# Mutating a minibinder against a TonB C-terminal domain

The target was a TonB C-terminal domain-containing protein from Marivirga lumbricoides.

Target sequence: MEKEEIAVGGKSEIEIELYSDVAQLSEVVVTGYSTQKQTDDTYQAASPVGGFSSFNDYIEENLQYPKEAKENKMEGKVVLKVFISSTGSIKNIEVTKSLGEEFDKEAIRLIEEGPKWLPAKRGEQSVESTKRIRIKFKL

Starting binder sequence: SVRYIIDKIQKIANENEILTEDISNQIINLLEEALIQAKKEGLSDDLKEDLLEFLEAVKINRGKKFQVRKVVKPHLEEVYIALKKDEEEEAKHQ

A model of the two together, with the target as the first chain:
């Protein structure tokens, strides 16, 4: 009875938690601690310091419409793939949808001169990631 | 309306600091409904993309009991920004 309860002291709740997180390890913690709850493995995407609302305001307030594009009434969207390091540094900016050199340079400038970034996290660990950013040019 | 559906998600996010599997499933269902409604209303691709990213973020964390402010709130913020821009564009053509 007591041994069965100790052996099954990790009843369905403990077994489920161990199975979900450590299926390949086949280890059972005698203390019954749920390491999954103490080790948050939630994935949290990278985000700009100050939040996305402040980031959007920064873009709108600082976007410099290319002069010739404005005269020709050109509009559209530049899509960037921003590579963010585990420290939040911008490692690279790739243009995945181009509107032409002048638009692309302005979109890149906005990101480079913009707010710093919080890195993506898996649990407590900061990780490298990418973020898709759309810079809209509308008159 | 899509705004009505998103406001329901916001209410859930305000009422629950920790996202359990049941709450995550409620949010997932609402996001799927919002995507269907956004297509019906002819709303922007930007809004639909942000809704899809939000849906994926909740799905990959489902079952992990995570804090709403780490996952849900940033995506809600992006969705509301896109939604506001769609509403402003609609108002210009009214």
């Amino acid at each position: 009875m007591e041994k069965e309860e100790i052996a099954v002291g990790g009843k369905s709740e403990i077994e489920i938690e161990l199975y979900s997180d450590v299926a390949q390890l086949s280890e059972v913690v005698v203390t019954g601690y749920s390491t999954q709850k103490q080790t948050d493995d939630t994935y949290q995407a990278a985000s700009p310091v100050g939040g996305f609302s402040s980031f959007n305001d920064y873009i709108e307030e600082n976007l410099q419409y290319p002069k010739e594009a404005k005269e020709n009434k050109m509009e559209g969207k530049v899509v960037l793939k921003v590579f963010i390091s585990s420290t939040g540094s911008i490692k690279n900016i790739e243009v995945t949808k181009s509107l032409g050199e002048e638009f692309d340079k302005e979109a890149i400038r906005l990101i480079e001169e913009g707010p710093k970034w919080l890195p993506a996290k898996r649990g407590e660990q900061s990780v490298e990631s990418t973020k898709r950013i759309r810079i809209k040019f509308k008159l | 309306s899509v705004r009505y559906i998103i406001d329901k998600i916001q209410k859930i996010a305000n009422e629950n600091e920790i996202l359990t599997e049941d709450i995550s499933n409620q949010i997932i269902n609402l996001l799927e409904e919002a995507l269907i409604q956004a297509k019906k209303e002819g709303l922007s691709d930007d809004l639909k993309e942000d809704l899809l990213e939000f849906l994926e973020a909740v799905k990959i964390n489902r079952g992990k009991k995570f804090q709403v402010r780490k996952v849900v709130k940033p995506h809600l913020e992006e969705v509301y920004i896109a939604l506001k821009k769609d509403e402003e564009e609609e108002a210009k053509h009214q």

All structures and binding effects described here were computed, not measured.

## Variant 1: Lys70 and Glu77

Mutating Lys70 to Thr and Glu77 to Ser, both in the binder's fourth helix, made predicted affinity fall sharply. In the starting design, the first reference, Lys70 formed a salt bridge with target Asp40 and touched target Gln44, while Glu77 lay against target Phe52 and Ser53 and hydrogen-bonded to their backbone. The shorter replacements may have lacked the reach, but the variant could not be placed reliably.

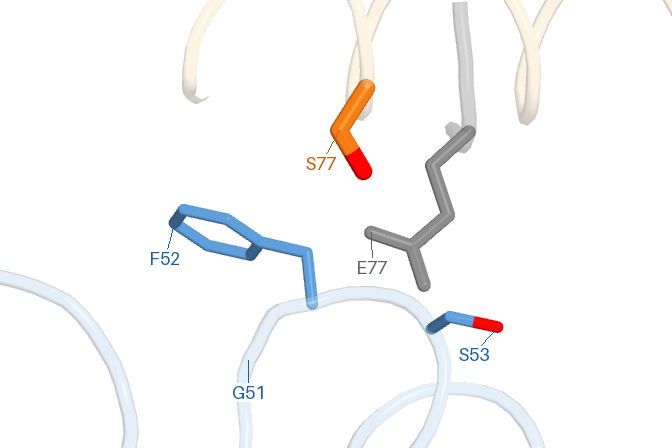
Glu77 to Ser near target Gly51, Phe52 and Ser53, with the old side chain gray, the new one orange and target residues blue. In every panel, a dashed line is a polar contact in that particular model; a bond that most other predictions lack is treated as absent in the text.

## Variant 2: Asp46 and Pro74

With Asp46 to Glu in helix 3 and Pro74 to Ser in helix 4, the binder came out far behind in the prediction. Asp46 had paired with target Lys77 and Arg134. Glutamate, one carbon longer, touched both but kept only the Lys77 salt bridge. Ser74 still met target Phe52, though without proline's nonpolar ring. Either change could have been costly.

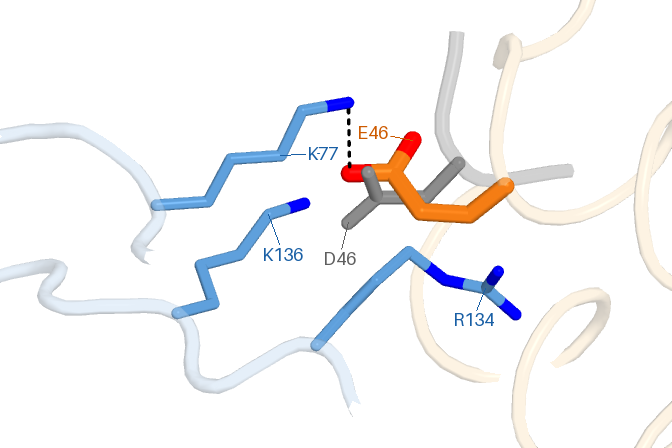
Asp46 to Glu beside target Lys77, Arg134 and Lys136.

## Variant 3: Ala57 and Gln67

Ala57 to Ile in helix 3, with Gln67 to Asn in the following loop, increased predicted affinity. Ala57 had made no lasting contact, whereas the larger, nonpolar isoleucine reached target Tyr43. Position 67 had no steady partner in either form, so the new packing was the likelier cause, though it was not tested alone. Both mutations were carried into the new reference.

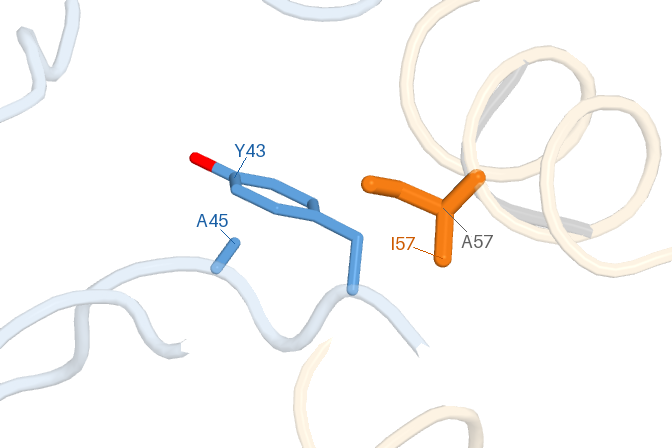
Ala57 to Ile near target Tyr43 and Ala45, with the old binder overlaid on the new pose.

## Variant 4: Lys48 and Glu77

The variant with Lys48 to Leu in helix 3 and Glu77 to Thr underperformed in silico. Neither residue at position 48 engaged the target. Thr77 still rested on target Phe52 and Ser53, but the hydrogen bonds disappeared and the binder shifted, suggesting that packing alone could not replace the carboxylate.

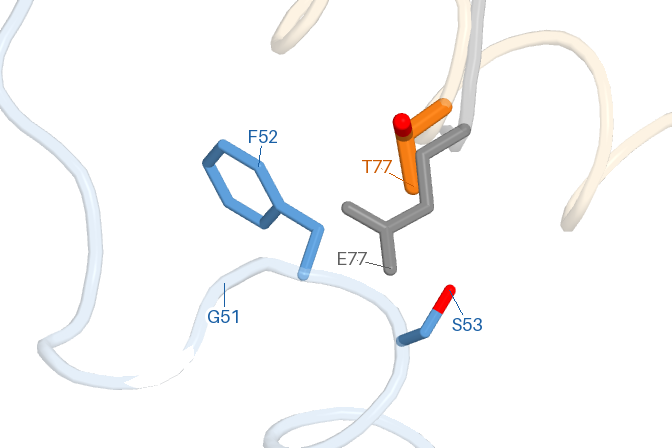
Glu77 to Thr near target Gly51, Phe52 and Ser53.

## Variant 5: Glu53 and Glu77

Predicted affinity decreased with Glu53 to Gln in helix 3 and Glu77 to Asp. Glu53 had formed salt bridges with target Lys131 and Arg132; neutral glutamine only grazed target Leu18 and Lys131. Asp77 kept its charge but lost steady contact, and the pose moved. Charge seemed to matter at position 53 and length at position 77.

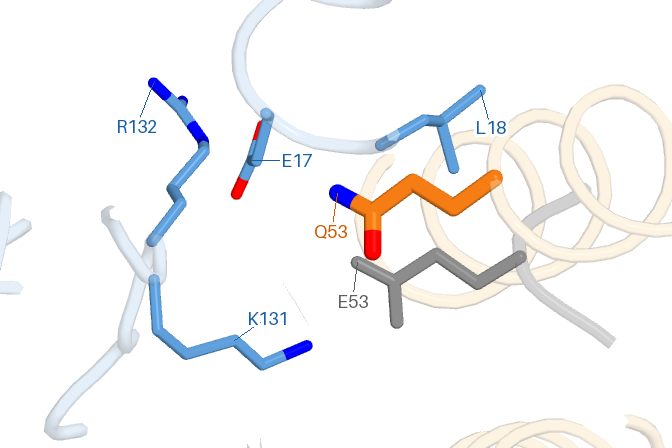
Glu53 to Gln near target Glu17, Leu18, Lys131 and Arg132.

## Variant 6: Lys70 and Glu77

Lys70 to Ser combined with Glu77 to Ile was far inferior by the score, and no dependable complex emerged. The reference's Lys70 lay against target Gln44, which serine might not reach. Isoleucine could not accept the hydrogen bonds that Glu77 took from target Phe52 and Ser53.

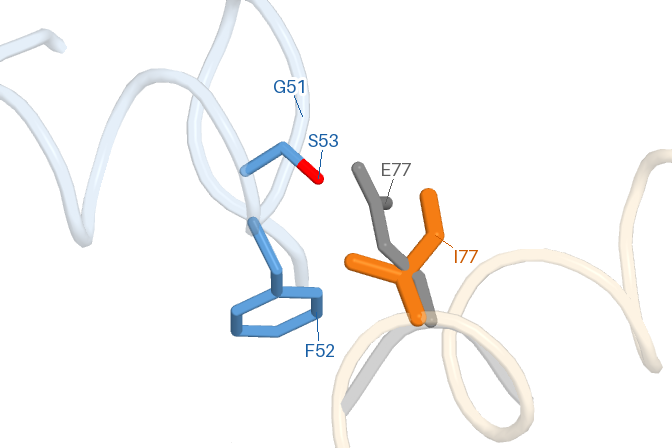
Glu77 to Ile near target Gly51, Phe52 and Ser53, overlaid on the reference pose.

## Variant 7: Phe66 and Glu78

Phe66 to Tyr in the loop and Glu78 to Pro in helix 4 brought a steep fall in predicted affinity. Tyr66 touched target Thr42 as phenylalanine had. Pro78 stayed against target Phe52 but gave up the salt bridge to target Lys131. The binder moved, and its Pro74 lost contact with target Phe52, perhaps because the new proline, lacking a backbone NH, distorted the helix.

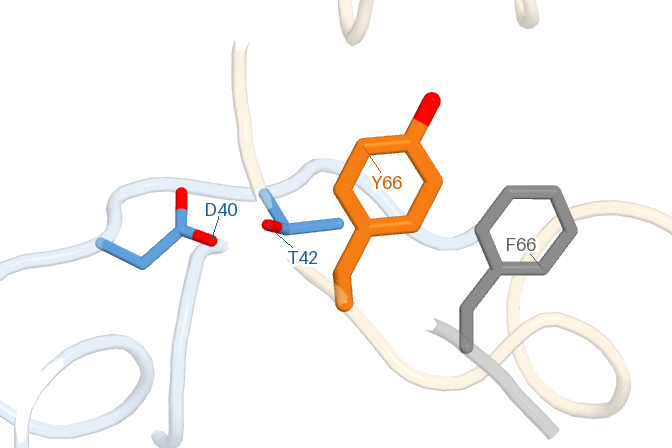
Phe66 to Tyr near target Asp40 and Thr42.

## Variant 8: Asp46 and Leu52

Pairing Asp46 to Glu with Leu52 to Glu, both in helix 3, left the binder far behind in the prediction. Glu46 again bridged to target Lys77 but not Arg134. Position 52 had no steady target contact before or after, though a charge replacing leucine might have unsettled the binder's own packing. A new contact between binder Ile81 and target Ser53 did not compensate.

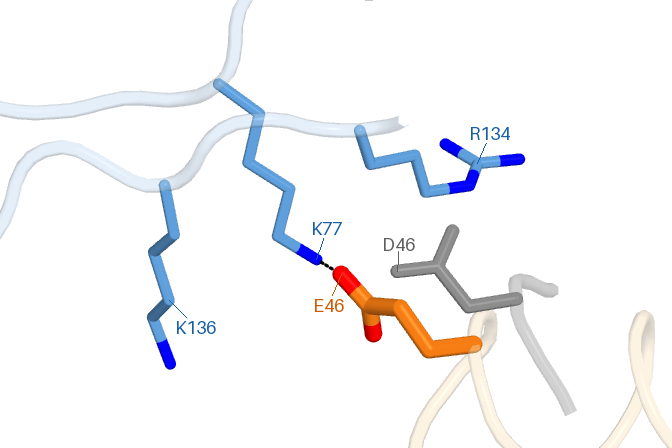
Asp46 to Glu beside target Lys77, Arg134 and Lys136.

## Variant 9: Glu49 and Glu89

Predicted affinity dropped greatly with Glu49 to Leu in helix 3 and Glu89 to Ser in helix 4. Glu49 had paired with target Arg132 and Arg134, and Glu89 with target Lys138. The variant's position on the target was uncertain, plausibly because neutral side chains left those positive charges unmatched.

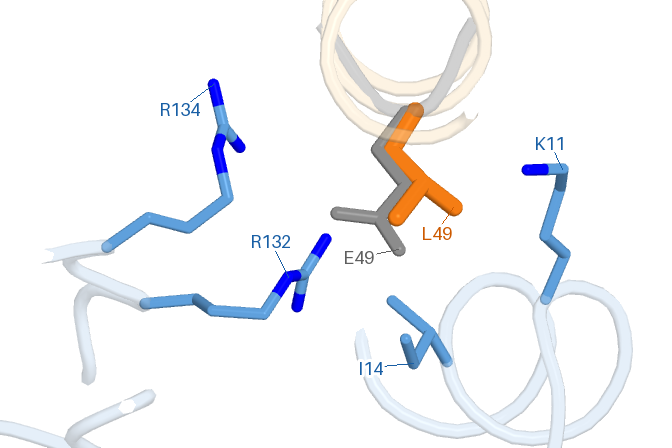
Glu49 to Leu near target Lys11, Ile14, Arg132 and Arg134, overlaid on the reference pose.

## Variant 10: Asp46 and Val71

Asp46 to Glu, now with Val71 to Met in helix 4, underperformed badly in silico. Val71 had brushed target Thr42, Tyr43 and Gln44; methionine held no steady contact, and the binder shifted. Glu46 once more lacked the salt bridge to target Arg134. The same loss alongside different companion mutations pointed to aspartate's shorter reach as the better fit, without proving it.

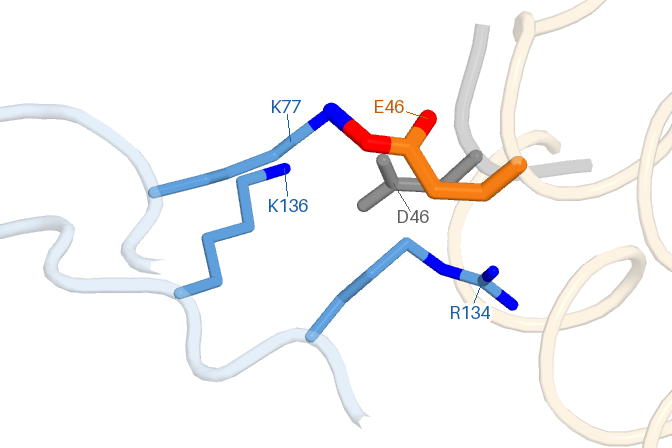
Asp46 to Glu beside target Lys77, Arg134 and Lys136.

## Variant 11: Asp46 and Glu53

Asp46 to Asn together with Glu53 to Gln was much inferior by the score. Asn46 hydrogen-bonded to target Lys77 and Arg134, and Gln53 to target Lys131, in an altered pose. Because amides keep roughly the shape of the acids, the result suggested that this basic surface needed negative charge as well as hydrogen bonding.

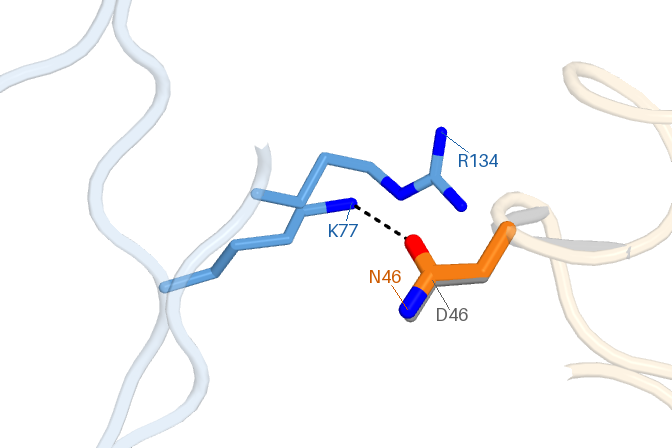
Asp46 to Asn beside target Lys77 and Arg134, with the old binder overlaid on the new pose.

## Variant 12: Lys48 and Lys92

Lys48 to Gln and Lys92 to Glu left predicted affinity essentially unchanged, and neither was kept. Position 48 remained away from the target. Near the end of helix 4, Glu92 replaced a like-charge encounter with target Lys138 by a salt bridge. The contacts did not explain why this brought no gain.

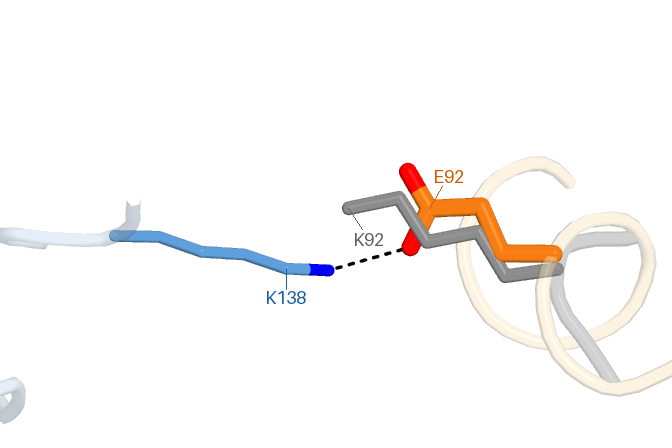
Lys92 to Glu beside target Lys138.

## Variant 13: Ile60 and Asn61

With Ile60 to Met and Asn61 to Leu, late in helix 3, predicted affinity fell heavily and no trustworthy pose was found. Ile60 had rested on target Tyr43, while Asn61 touched target Thr42 and hydrogen-bonded to the Tyr43 backbone. Leucine could not supply that bond, and flexible methionine may have fitted the ring less well.

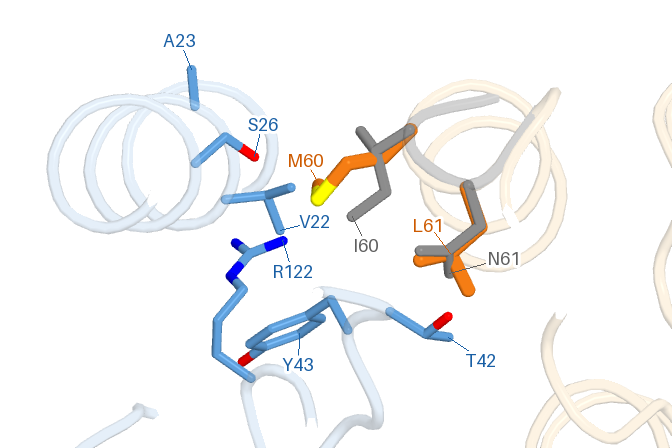
Asn61 to Leu and Ile60 to Met near target Thr42 and Tyr43, overlaid on the reference pose.

## Variant 14: Asp46 and Asp50

The binder carrying Asp46 to Phe and Asp50 to Asn came out far behind in the prediction. These aspartates, a turn apart on helix 3, had both paired with target Arg134. Losing their charge, and placing a bulky ring beside target Lys77, may explain why the model settled on no clear arrangement.

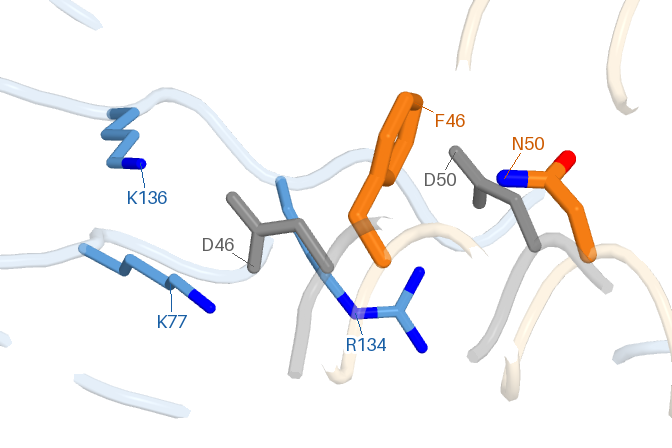
Asp46 to Phe and Asp50 to Asn near target Lys77, Arg134 and Lys136.

## Variant 15: Glu49 and Glu53

Glu49 to Ala with Glu53 to Ile caused a large decrease in predicted affinity, leaving the binding mode unresolved. Between them, the glutamates had engaged target Lys131, Arg132 and Arg134. Nonpolar replacements presumably had little to offer those charged groups.

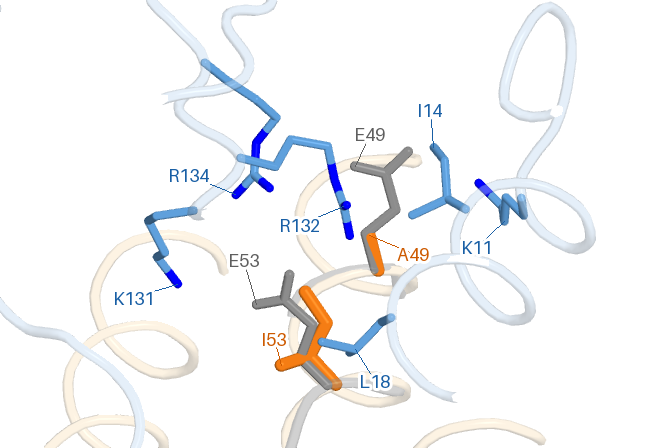
Glu53 to Ile and Glu49 to Ala near target Lys131, Arg132 and Arg134, overlaid on the reference pose.

## Variant 16: Asp45 and Asp46

Asp45 to Tyr and Asp46 to Tyr, neighbours in helix 3, underperformed by a wide margin in silico and gave no credible pose. Asp45 had no steady target partner, so suspicion fell mainly on losing the Asp46 salt bridges to target Lys77 and Arg134, although the added bulk could also have interfered.

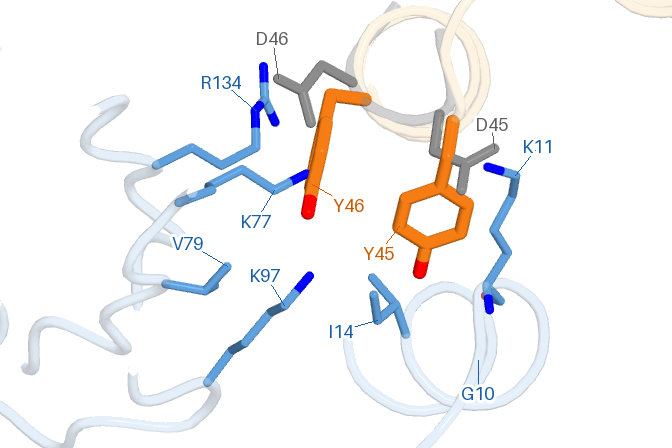
Asp46 to Tyr and Asp45 to Tyr near target Lys77, Val79 and Arg134, overlaid on the reference pose.

## Variant 17: Lys65 and Phe66

With Lys65 to His and Phe66 to Gly, both in the loop, predicted affinity rose. Lys65 had grazed target Thr42 and Phe66 had lain against it; His65 made no steady contact and Gly66 only brushed it. The binder shifted, and its Asp46 gained a salt bridge to target Lys136. A smaller, more flexible loop may have let helix 3 seat better, though neither mutation was isolated. Both entered the reference.

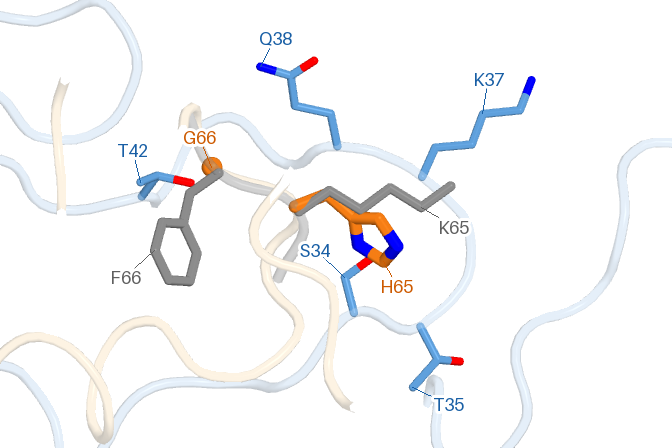
Phe66 to Gly and Lys65 to His near target Lys37, Gln38 and Thr42, with the old binder overlaid on the new pose.

## The resulting design and the target's preferences

Variant 17 was the best overall, far superior to the start by the score and with a confidently predicted interface. It carried Ala57 to Ile, Lys65 to His, Phe66 to Gly and Gln67 to Asn.

Final binder sequence: SVRYIIDKIQKIANENEILTEDISNQIINLLEEALIQAKKEGLSDDLKEDLLEFLEIVKINRGKHGNVRKVVKPHLEEVYIALKKDEEEEAKHQ

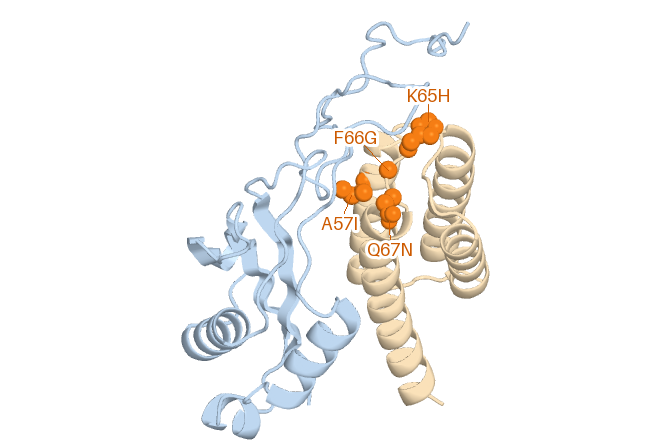
The final complex, with the target pale blue, the binder pale orange and the mutated side chains as orange spheres.

Since mutations came in pairs, preferences at single positions remained inferences. Above all, the predictions favored acids on helix 3, at binder Asp46, Glu49, Asp50 and Glu53, facing the target's strand residues Lys77, Lys131, Arg132, Arg134 and Lys136.

Against the target's loop, they favored nonpolar Ile57 and Ile60 on target Tyr43, with Asn61 hydrogen-bonding to its backbone. Binder Lys64 paired with target Asp41 and binder Lys70 lay on target Gln44, while position 66 needed no aromatic ring.

On helix 4, binder Pro74, Glu77, Glu78 and Ile81 surrounded target Phe52. Glutamate was preferred at position 77, where it reached the target backbone, and at 78, where it paired with target Lys131. Binder Lys85 hydrogen-bonded to target Asn56, and binder Glu89 paired with target Lys138.

The predictions argued against neutralizing the helix 3 acids that met the target, lengthening Asp46, shortening Glu77, making position 61 nonpolar or putting proline at position 78.